# Side chains at the interface of a minibinder and an M23 peptidase domain

The target is a peptidase M23 domain-containing protein from Acetobacteraceae.

Target sequence: MPVAGRLTRDFGDAAAGGPARGLTYAAPPGARVVSPCGGRAVFSGPFRSYGLLLIVDCGNGYHFVLAGLERLDAEAGSRLLAGEPVGVLGGGDSGEGGRASLYVELRRNGQAVDPKGWFRARS

Starting minibinder: SELEREHRRNTAALLRRFAANGPAARRRIERQAAAARRRIRRYMREGVSDEDIRYADLEWIIDVILDELAIREAQ

Every structure and outcome here is a computed prediction, and none has been tested in the lab.

## The binder's first helix and a loop

The first candidate makes G22D in a binder loop, where Gly22 has no lasting contact with the target. Does it leave predicted binding better or worse than that of the starting design?

Result: Better, and G22D becomes the incumbent, the best design so far and the base for further mutations. Asp22 also stays clear of the target, so its own contacts don't explain the gain. Elsewhere, binder Glu6 settles against target Arg48, binder Asn10 hydrogen-bonds to that arginine's backbone, and binder Phe18 meets target Phe43.

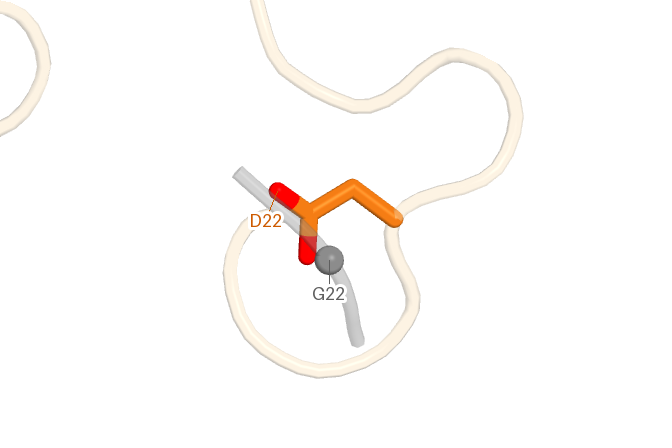
G22D, with the old side chain gray and the new one orange; target residues are blue in close-ups, but none is near enough to appear here. Here and below, any dashes link polar atoms that lie close in one sampled model; some don't hold up in repeat predictions, and the text doesn't count them.

Binder Asn10 lies against target Phe47 and Arg48 while making its backbone bond, and binder Arg17 rests on target Phe43. Is N10F+R17T likely to hurt the interaction?

Result: Yes, it is predicted to hurt badly. Phe10 touches target Phe47, Ser49 and Tyr50, but its ring cannot supply the hydrogen bond, and the short Thr17 hardly reaches Phe43. Either loss could be responsible.

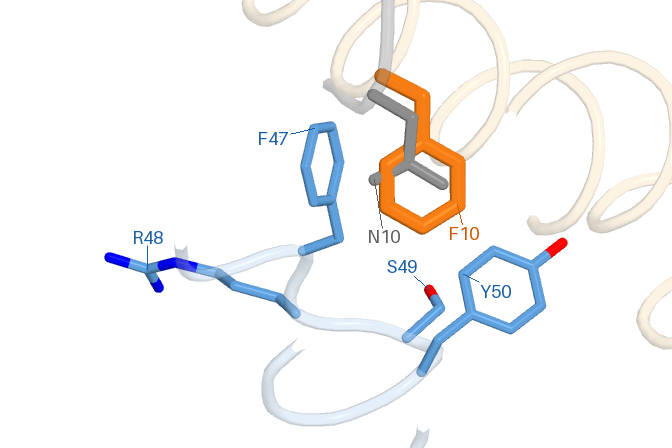
N10F beside target Phe47, Arg48, Ser49 and Tyr50.

Binder Leu14 sits against the ring of target Phe47. What affinity change is expected from L14F?

Result: A large predicted decrease. Phe14 still meets Phe47, but the contacts that binder Glu6, Asn10 and Phe18 gained with G22D disappear. The bulkier side chain may nudge the first helix out of position.

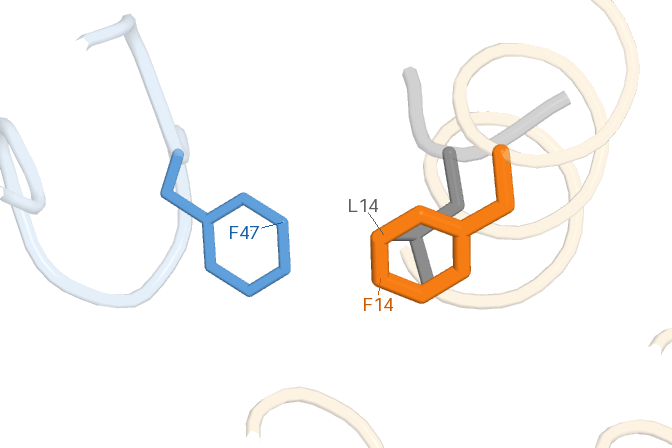
L14F next to target Phe47.

## The third helix on the target's strands

Binder Arg54 hydrogen-bonds to target Ser49 and lies along target Tyr50, with which it also shares a backbone hydrogen bond. Does R54N make the binder stick better?

Result: No, modelled binding gets worse. Asn54 keeps only the backbone bond. Asparagine is probably too short to cover the tyrosine ring and reach the serine as arginine does.

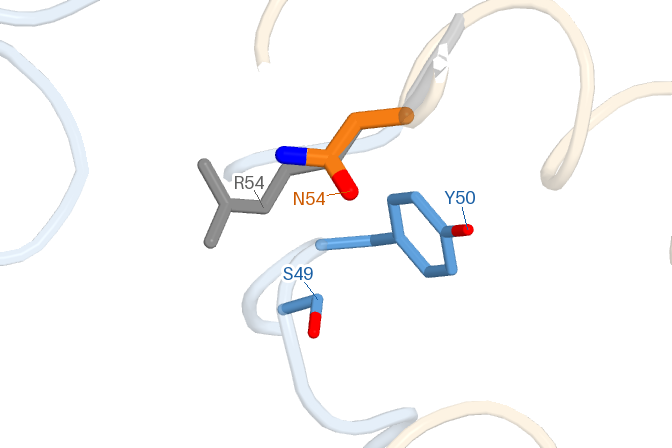
R54N with target Ser49 and Tyr50.

Binder Tyr55 touches target Arg9 and Tyr103 and hydrogen-bonds to target Thr24, while binder Ile62 meets target Val65 and Arg107. Is Y55A+I62F predicted to bind more strongly?

Result: No, it is predicted to bind far more weakly. Ala55 only grazes target Arg9, and Phe62 contacts target Leu53, Val65 and Tyr103. Removing one ring may leave a gap while adding the other causes crowding, but this candidate cannot separate the two.

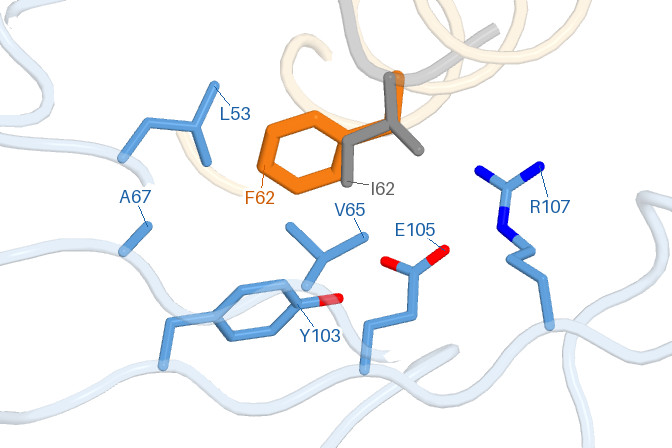
I62F among target Leu53, Val65, Tyr103 and Arg107.

Binder Asp52 forms a salt bridge with target Arg9. Binder Glu59 touches target Arg21, hydrogen-bonds to Tyr103 and pairs with Arg107, while sitting near the target's negative Glu105. Would D52E+E59L bind better or worse than the incumbent?

Result: Better in the prediction, and both mutations are carried forward. Glu52 keeps the salt bridge and adds a hydrogen bond to the backbone of target Ala16. Leu59 stays against Arg21 with a backbone hydrogen bond, and binder Ile62 gains contact with target Tyr103 and Glu105. Longer reach at 52, less charge repulsion at 59, or both could account for the gain.

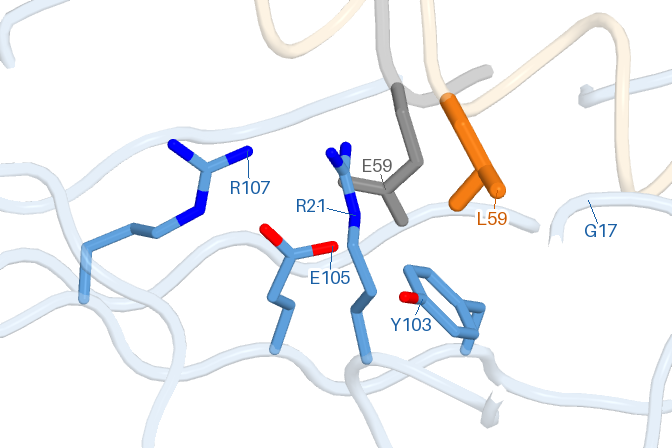
E59L near target Arg21, Tyr103, Glu105 and Arg107.

Farther along the helix, binder Leu69 leans on target Val42. Does L69V leave binding better or worse than the incumbent's?

Result: Worse, as modelled. Val69 still touches Val42, so the local contacts explain little, although binder Asn10 and Arg54 lose their hydrogen bonds to target Arg48 and Ser49. Valine suits helices less well than leucine does, which may contribute.

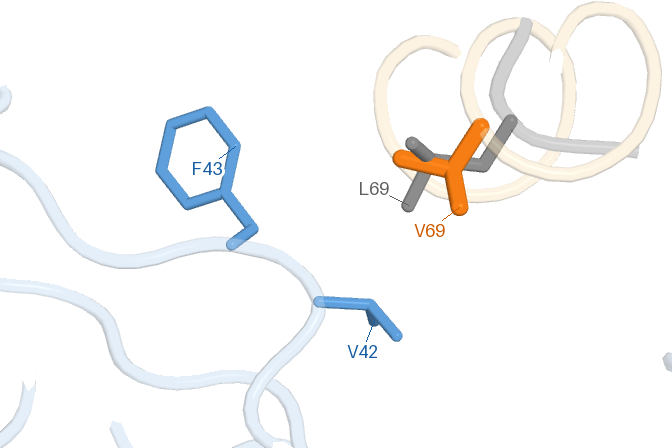
L69V beside target Val42 and Phe43.

In the incumbent, binder Ile62 nestles among target Val65, Tyr103 and Glu105. Is I62Y likely to harm the interaction?

Result: Yes, the predicted harm is large. Tyr62 reaches target Leu53, Val65, Ala67 and Tyr103, while the binder's hydrogen bonds to target Arg48 and Ser49 from Asn10 and Arg54 vanish. A ring here seems too bulky to fit without shifting the binder.

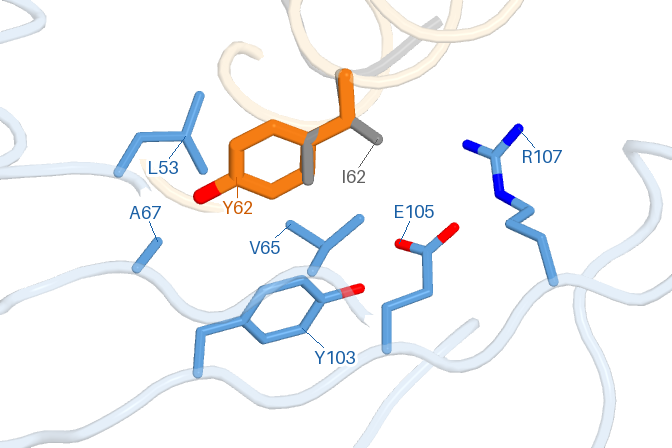
I62Y among target Leu53, Val65, Ala67, Tyr103 and Glu105.

## Around target Phe47, Arg48 and Tyr50

The binder's own Arg9 lies against target Arg48, which is also positively charged. What is the expected affinity change for R9E?

Result: A predicted increase, so R9E joins the incumbent. Glu9 keeps the contact and forms a salt bridge with Arg48, and binder Ala13 now touches target Phe47. Removing the repulsion between two arginines is a likely reason, whether or not the new bridge adds much.

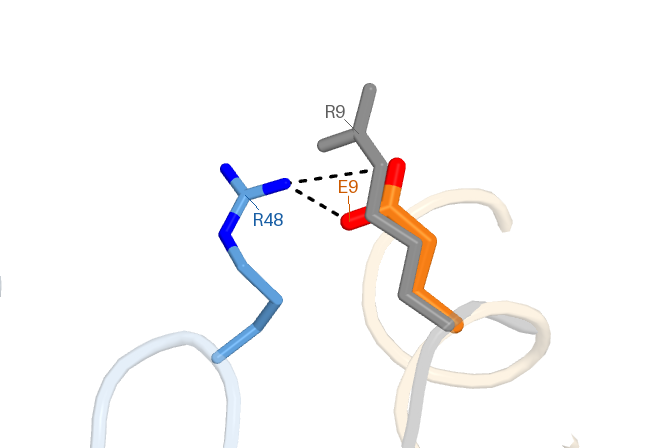
R9E next to target Arg48.

Binder Ile65 fits against a hydrophobic patch made of target Phe43, Phe47 and Ile55. Does I65M help the binder hold on?

Result: No, computed binding is much worse. Met65 touches the same residues plus target Leu53, but binder Glu6 and Asn10 lose their hydrogen bonds to target Ser49 and Arg48. Compact, branched isoleucine may seat the binder in a way that long, flexible methionine does not.

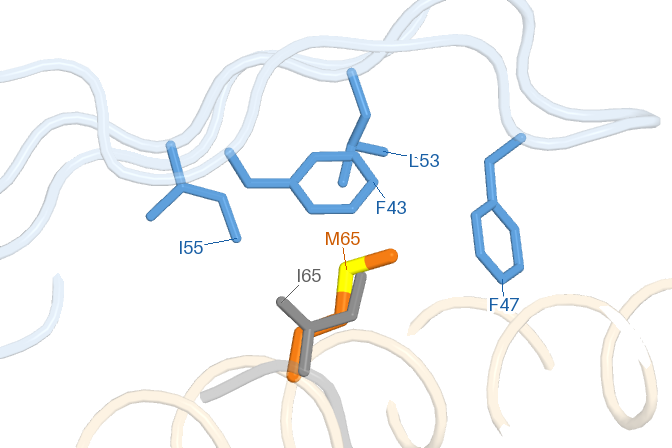
I65M with target Phe43, Phe47, Leu53 and Ile55.

Binder Glu6 touches target Arg48 and hydrogen-bonds to Ser49, and binder Ile61 contacts target Phe47 and Tyr50. Is E6R+I61R predicted to bind more tightly?

Result: No, it is expected to bind more weakly. Arg6 only brushes Ser49. Arg61 stays on Phe47 and bonds to the backbone of Arg48, while binder Asn10 loses its hold on both. Arg61 may be displacing Asn10, though this pair alone cannot assign the blame.

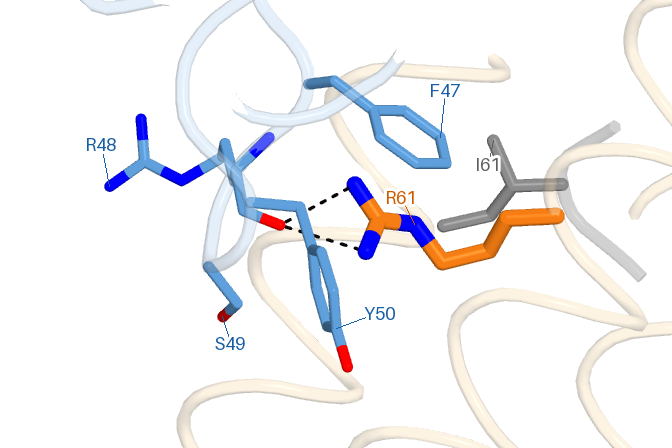
I61R near target Phe47, Arg48, Ser49 and Tyr50.

Binder Asn10 and Tyr43 each hydrogen-bond to the target's backbone, at Arg48 and Gly17 respectively. Would N10Y+Y43F bind better or worse than the incumbent?

Result: Far worse, by prediction. Tyr10 still lies against target Phe47 and Arg48 but bonds to the backbone of Pro46 instead. Phe43 of the binder, lacking a hydroxyl, loses its bond and rests on target Ala16. Either altered hydrogen bond might matter.

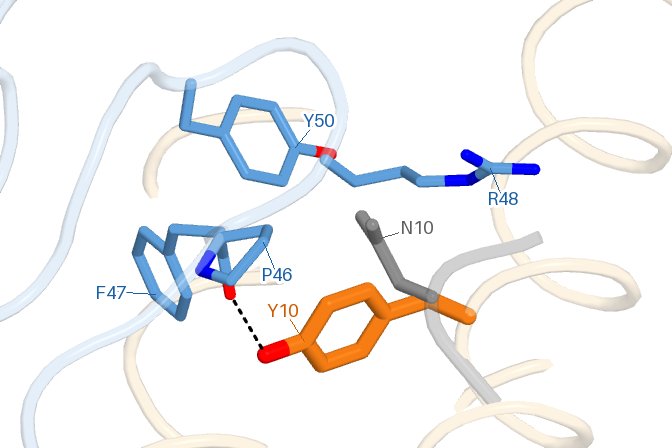
N10Y beside target Pro46, Phe47, Arg48 and Tyr50.

Binder Leu58 contacts target Tyr50 and Tyr103 and shares a backbone hydrogen bond with Tyr50. Does L58R leave the binder better or worse off?

Result: Worse in predicted binding. Arg58 touches both tyrosines, but the backbone bond goes, and binder Tyr55 loses its contacts with target Ala20 and Arg21. This aromatic site probably prefers a compact hydrophobic side chain to a long, charged one.

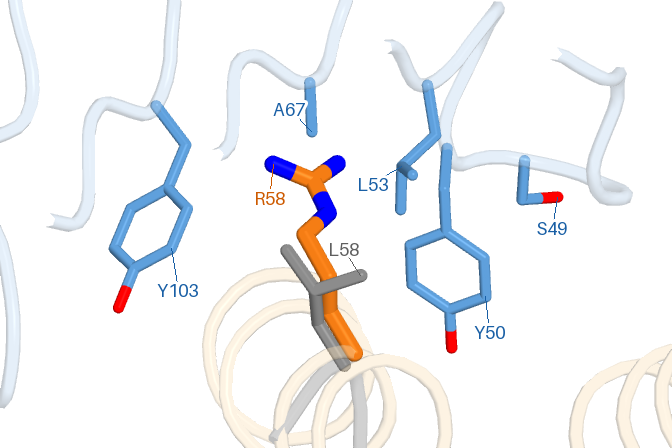
L58R with target Tyr50, Leu53 and Tyr103.

## The rim of the interface

In the present incumbent, binder Leu69 only skims target Val42 and Phe43. Is L69K likely to hurt the interaction?

Result: Yes, and severely in the model. Lys69 touches Val42 and hydrogen-bonds to its backbone, yet binder Ala13, Tyr55 and Leu58 each lose a contact elsewhere. The local contacts don't explain so large a drop. Since valine also fared worse, leucine may help to position the helix.

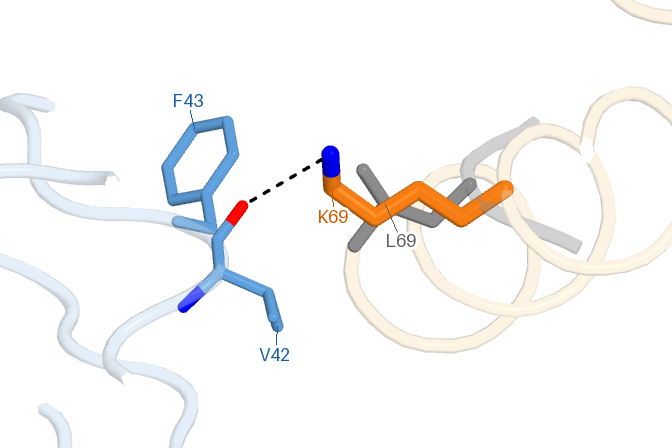
L69K beside target Val42 and Phe43.

Binder Glu9 rests against target Arg48 and pairs with its charge. What change in affinity should we expect from E9Y?

Result: None to speak of is predicted, and Glu9 stays. Tyr9 lies against Arg48 without a salt bridge. This suggests that R9E helped mainly by removing a positive charge, although a ring against arginine may also make up for the lost bridge.

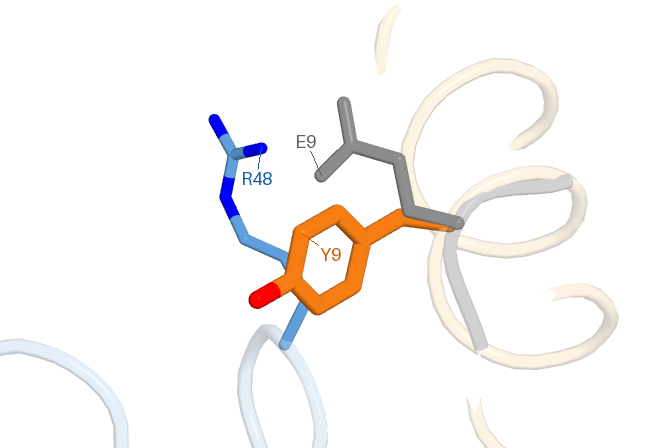
E9Y next to target Arg48.

The next candidate makes E6R alone, replacing the binder glutamate that touches target Arg48 and bonds to Ser49. Does it make the binder stick better?

Result: No, modelled binding stays roughly where it was, and Glu6 is kept. Arg6 retains both contacts and forms a salt bridge with target Asp93, perhaps offsetting repulsion from Arg48. That points to I61R, alone or in combination, as the likely trouble in E6R+I61R.

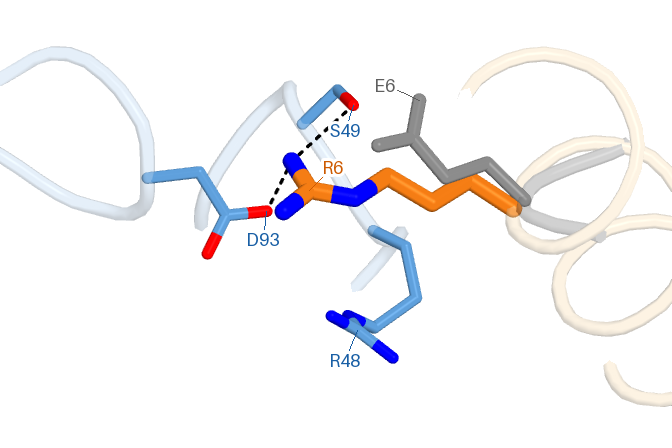
E6R with target Arg48, Ser49 and Asp93.

## The central strands and flanking loops

I62A shortens the binder isoleucine that meets target Val65, Tyr103 and Glu105. Is this candidate predicted to bind more strongly?

Result: No, its predicted binding is weaker. Ala62 scarcely reaches target Val65, Glu105 and Arg107, and the other contacts are unchanged, so lost packing is the likely cause. With tyrosine faring far worse than isoleucine too, the site appears to want a medium-sized side chain.

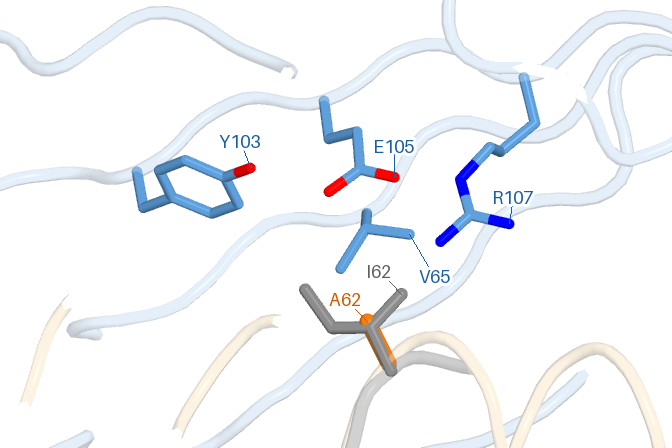
I62A among target Val65, Tyr103, Glu105 and Arg107.

On the second helix, binder Tyr43 hydrogen-bonds to the backbone of target Gly17. Would Y43L bind better or worse than the incumbent?

Result: Neither; the prediction is about the same, and Tyr43 stays. Leu43 loses the bond and makes only glancing contact with target Ala16. The bond therefore looks dispensable, making N10Y the likelier cause of the drop with N10Y+Y43F.

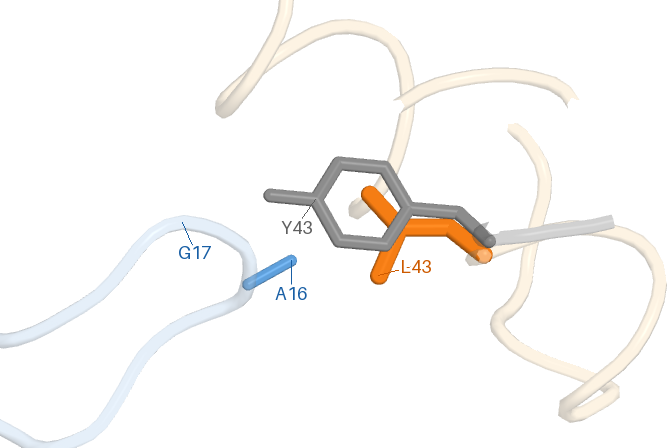
Y43L near target Ala16 and Gly17.

N10S puts a smaller polar residue in place of binder Asn10, which touches target Phe47 and Arg48 and bonds to the latter's backbone. Does it leave binding better or worse?

Result: Much worse, as computed. Ser10 loses the bond and is barely within reach of target Phe47 and Tyr50, while binder Arg54 loses its hydrogen bonds to target Ser49 and Tyr50. Asparagine seems to offer a combination of length and hydrogen bonding that neither serine nor the aromatic replacements reproduce.

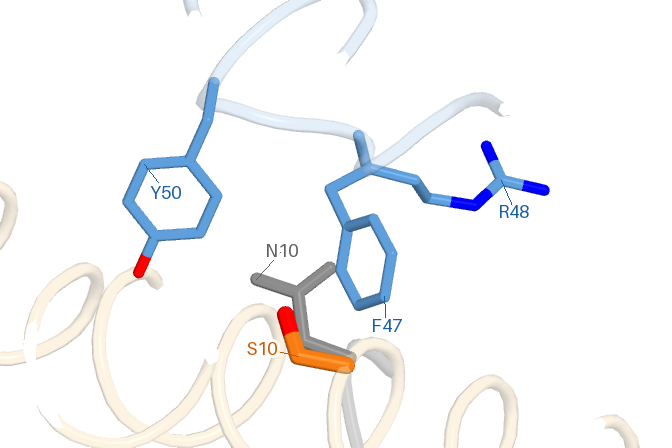
N10S beside target Phe47, Arg48 and Tyr50.

## What this target wants from a binder

The best candidate overall carries R9E+G22D+D52E+E59L. It is predicted to bind far better than the starting design, and its interface is modelled with confidence.

Final sequence: SELEREHRENTAALLRRFAANDPAARRRIERQAAAARRRIRRYMREGVSDEEIRYADLLWIIDVILDELAIREAQ

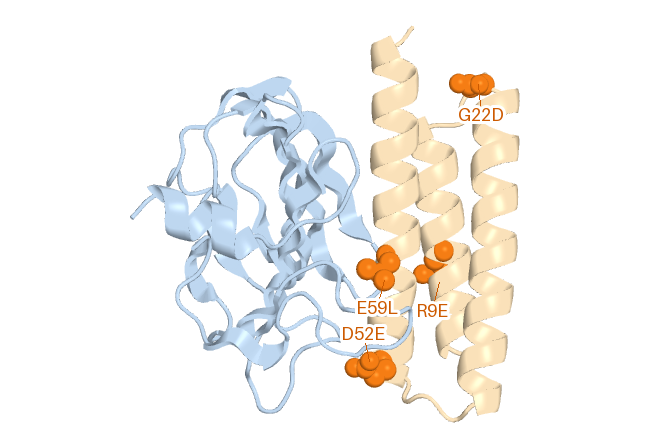
The final complex, with the target pale blue, the binder pale orange and the side chains that differ from the start shown as orange spheres.

The predictions favor medium-sized aliphatic side chains along the binder's third helix: Leu58 against target Tyr50 and Tyr103, Ile62 against target Val65, and Ile65 against target Phe43, Phe47 and Ile55. They also favor the long Arg54 across target Ser49 and Tyr50, and Leu69 despite its light contact. Binder Tyr55 and Ile61 probably matter too, though each was changed only in a pair. On the first helix, they favor Asn10 for its bond to the backbone of target Arg48, and Leu14 against target Phe47.

Like charges seem best avoided at binder position 9, where glutamate or tyrosine serves beside target Arg48, and possibly at 59, where leucine was favored together with Glu52. Asp22 is preferred for no clear reason, and binder positions 6 and 43 tolerate the single mutations tried.

The predictions argue against aromatic rings at binder positions 14, 62 and probably 10, shorter side chains at 10, 54, 62 and 69, methionine at 65, and positive charges at 58, 69 and probably 61. An extra local contact is seldom worth having if Asn10 loses its hold on the target's backbone.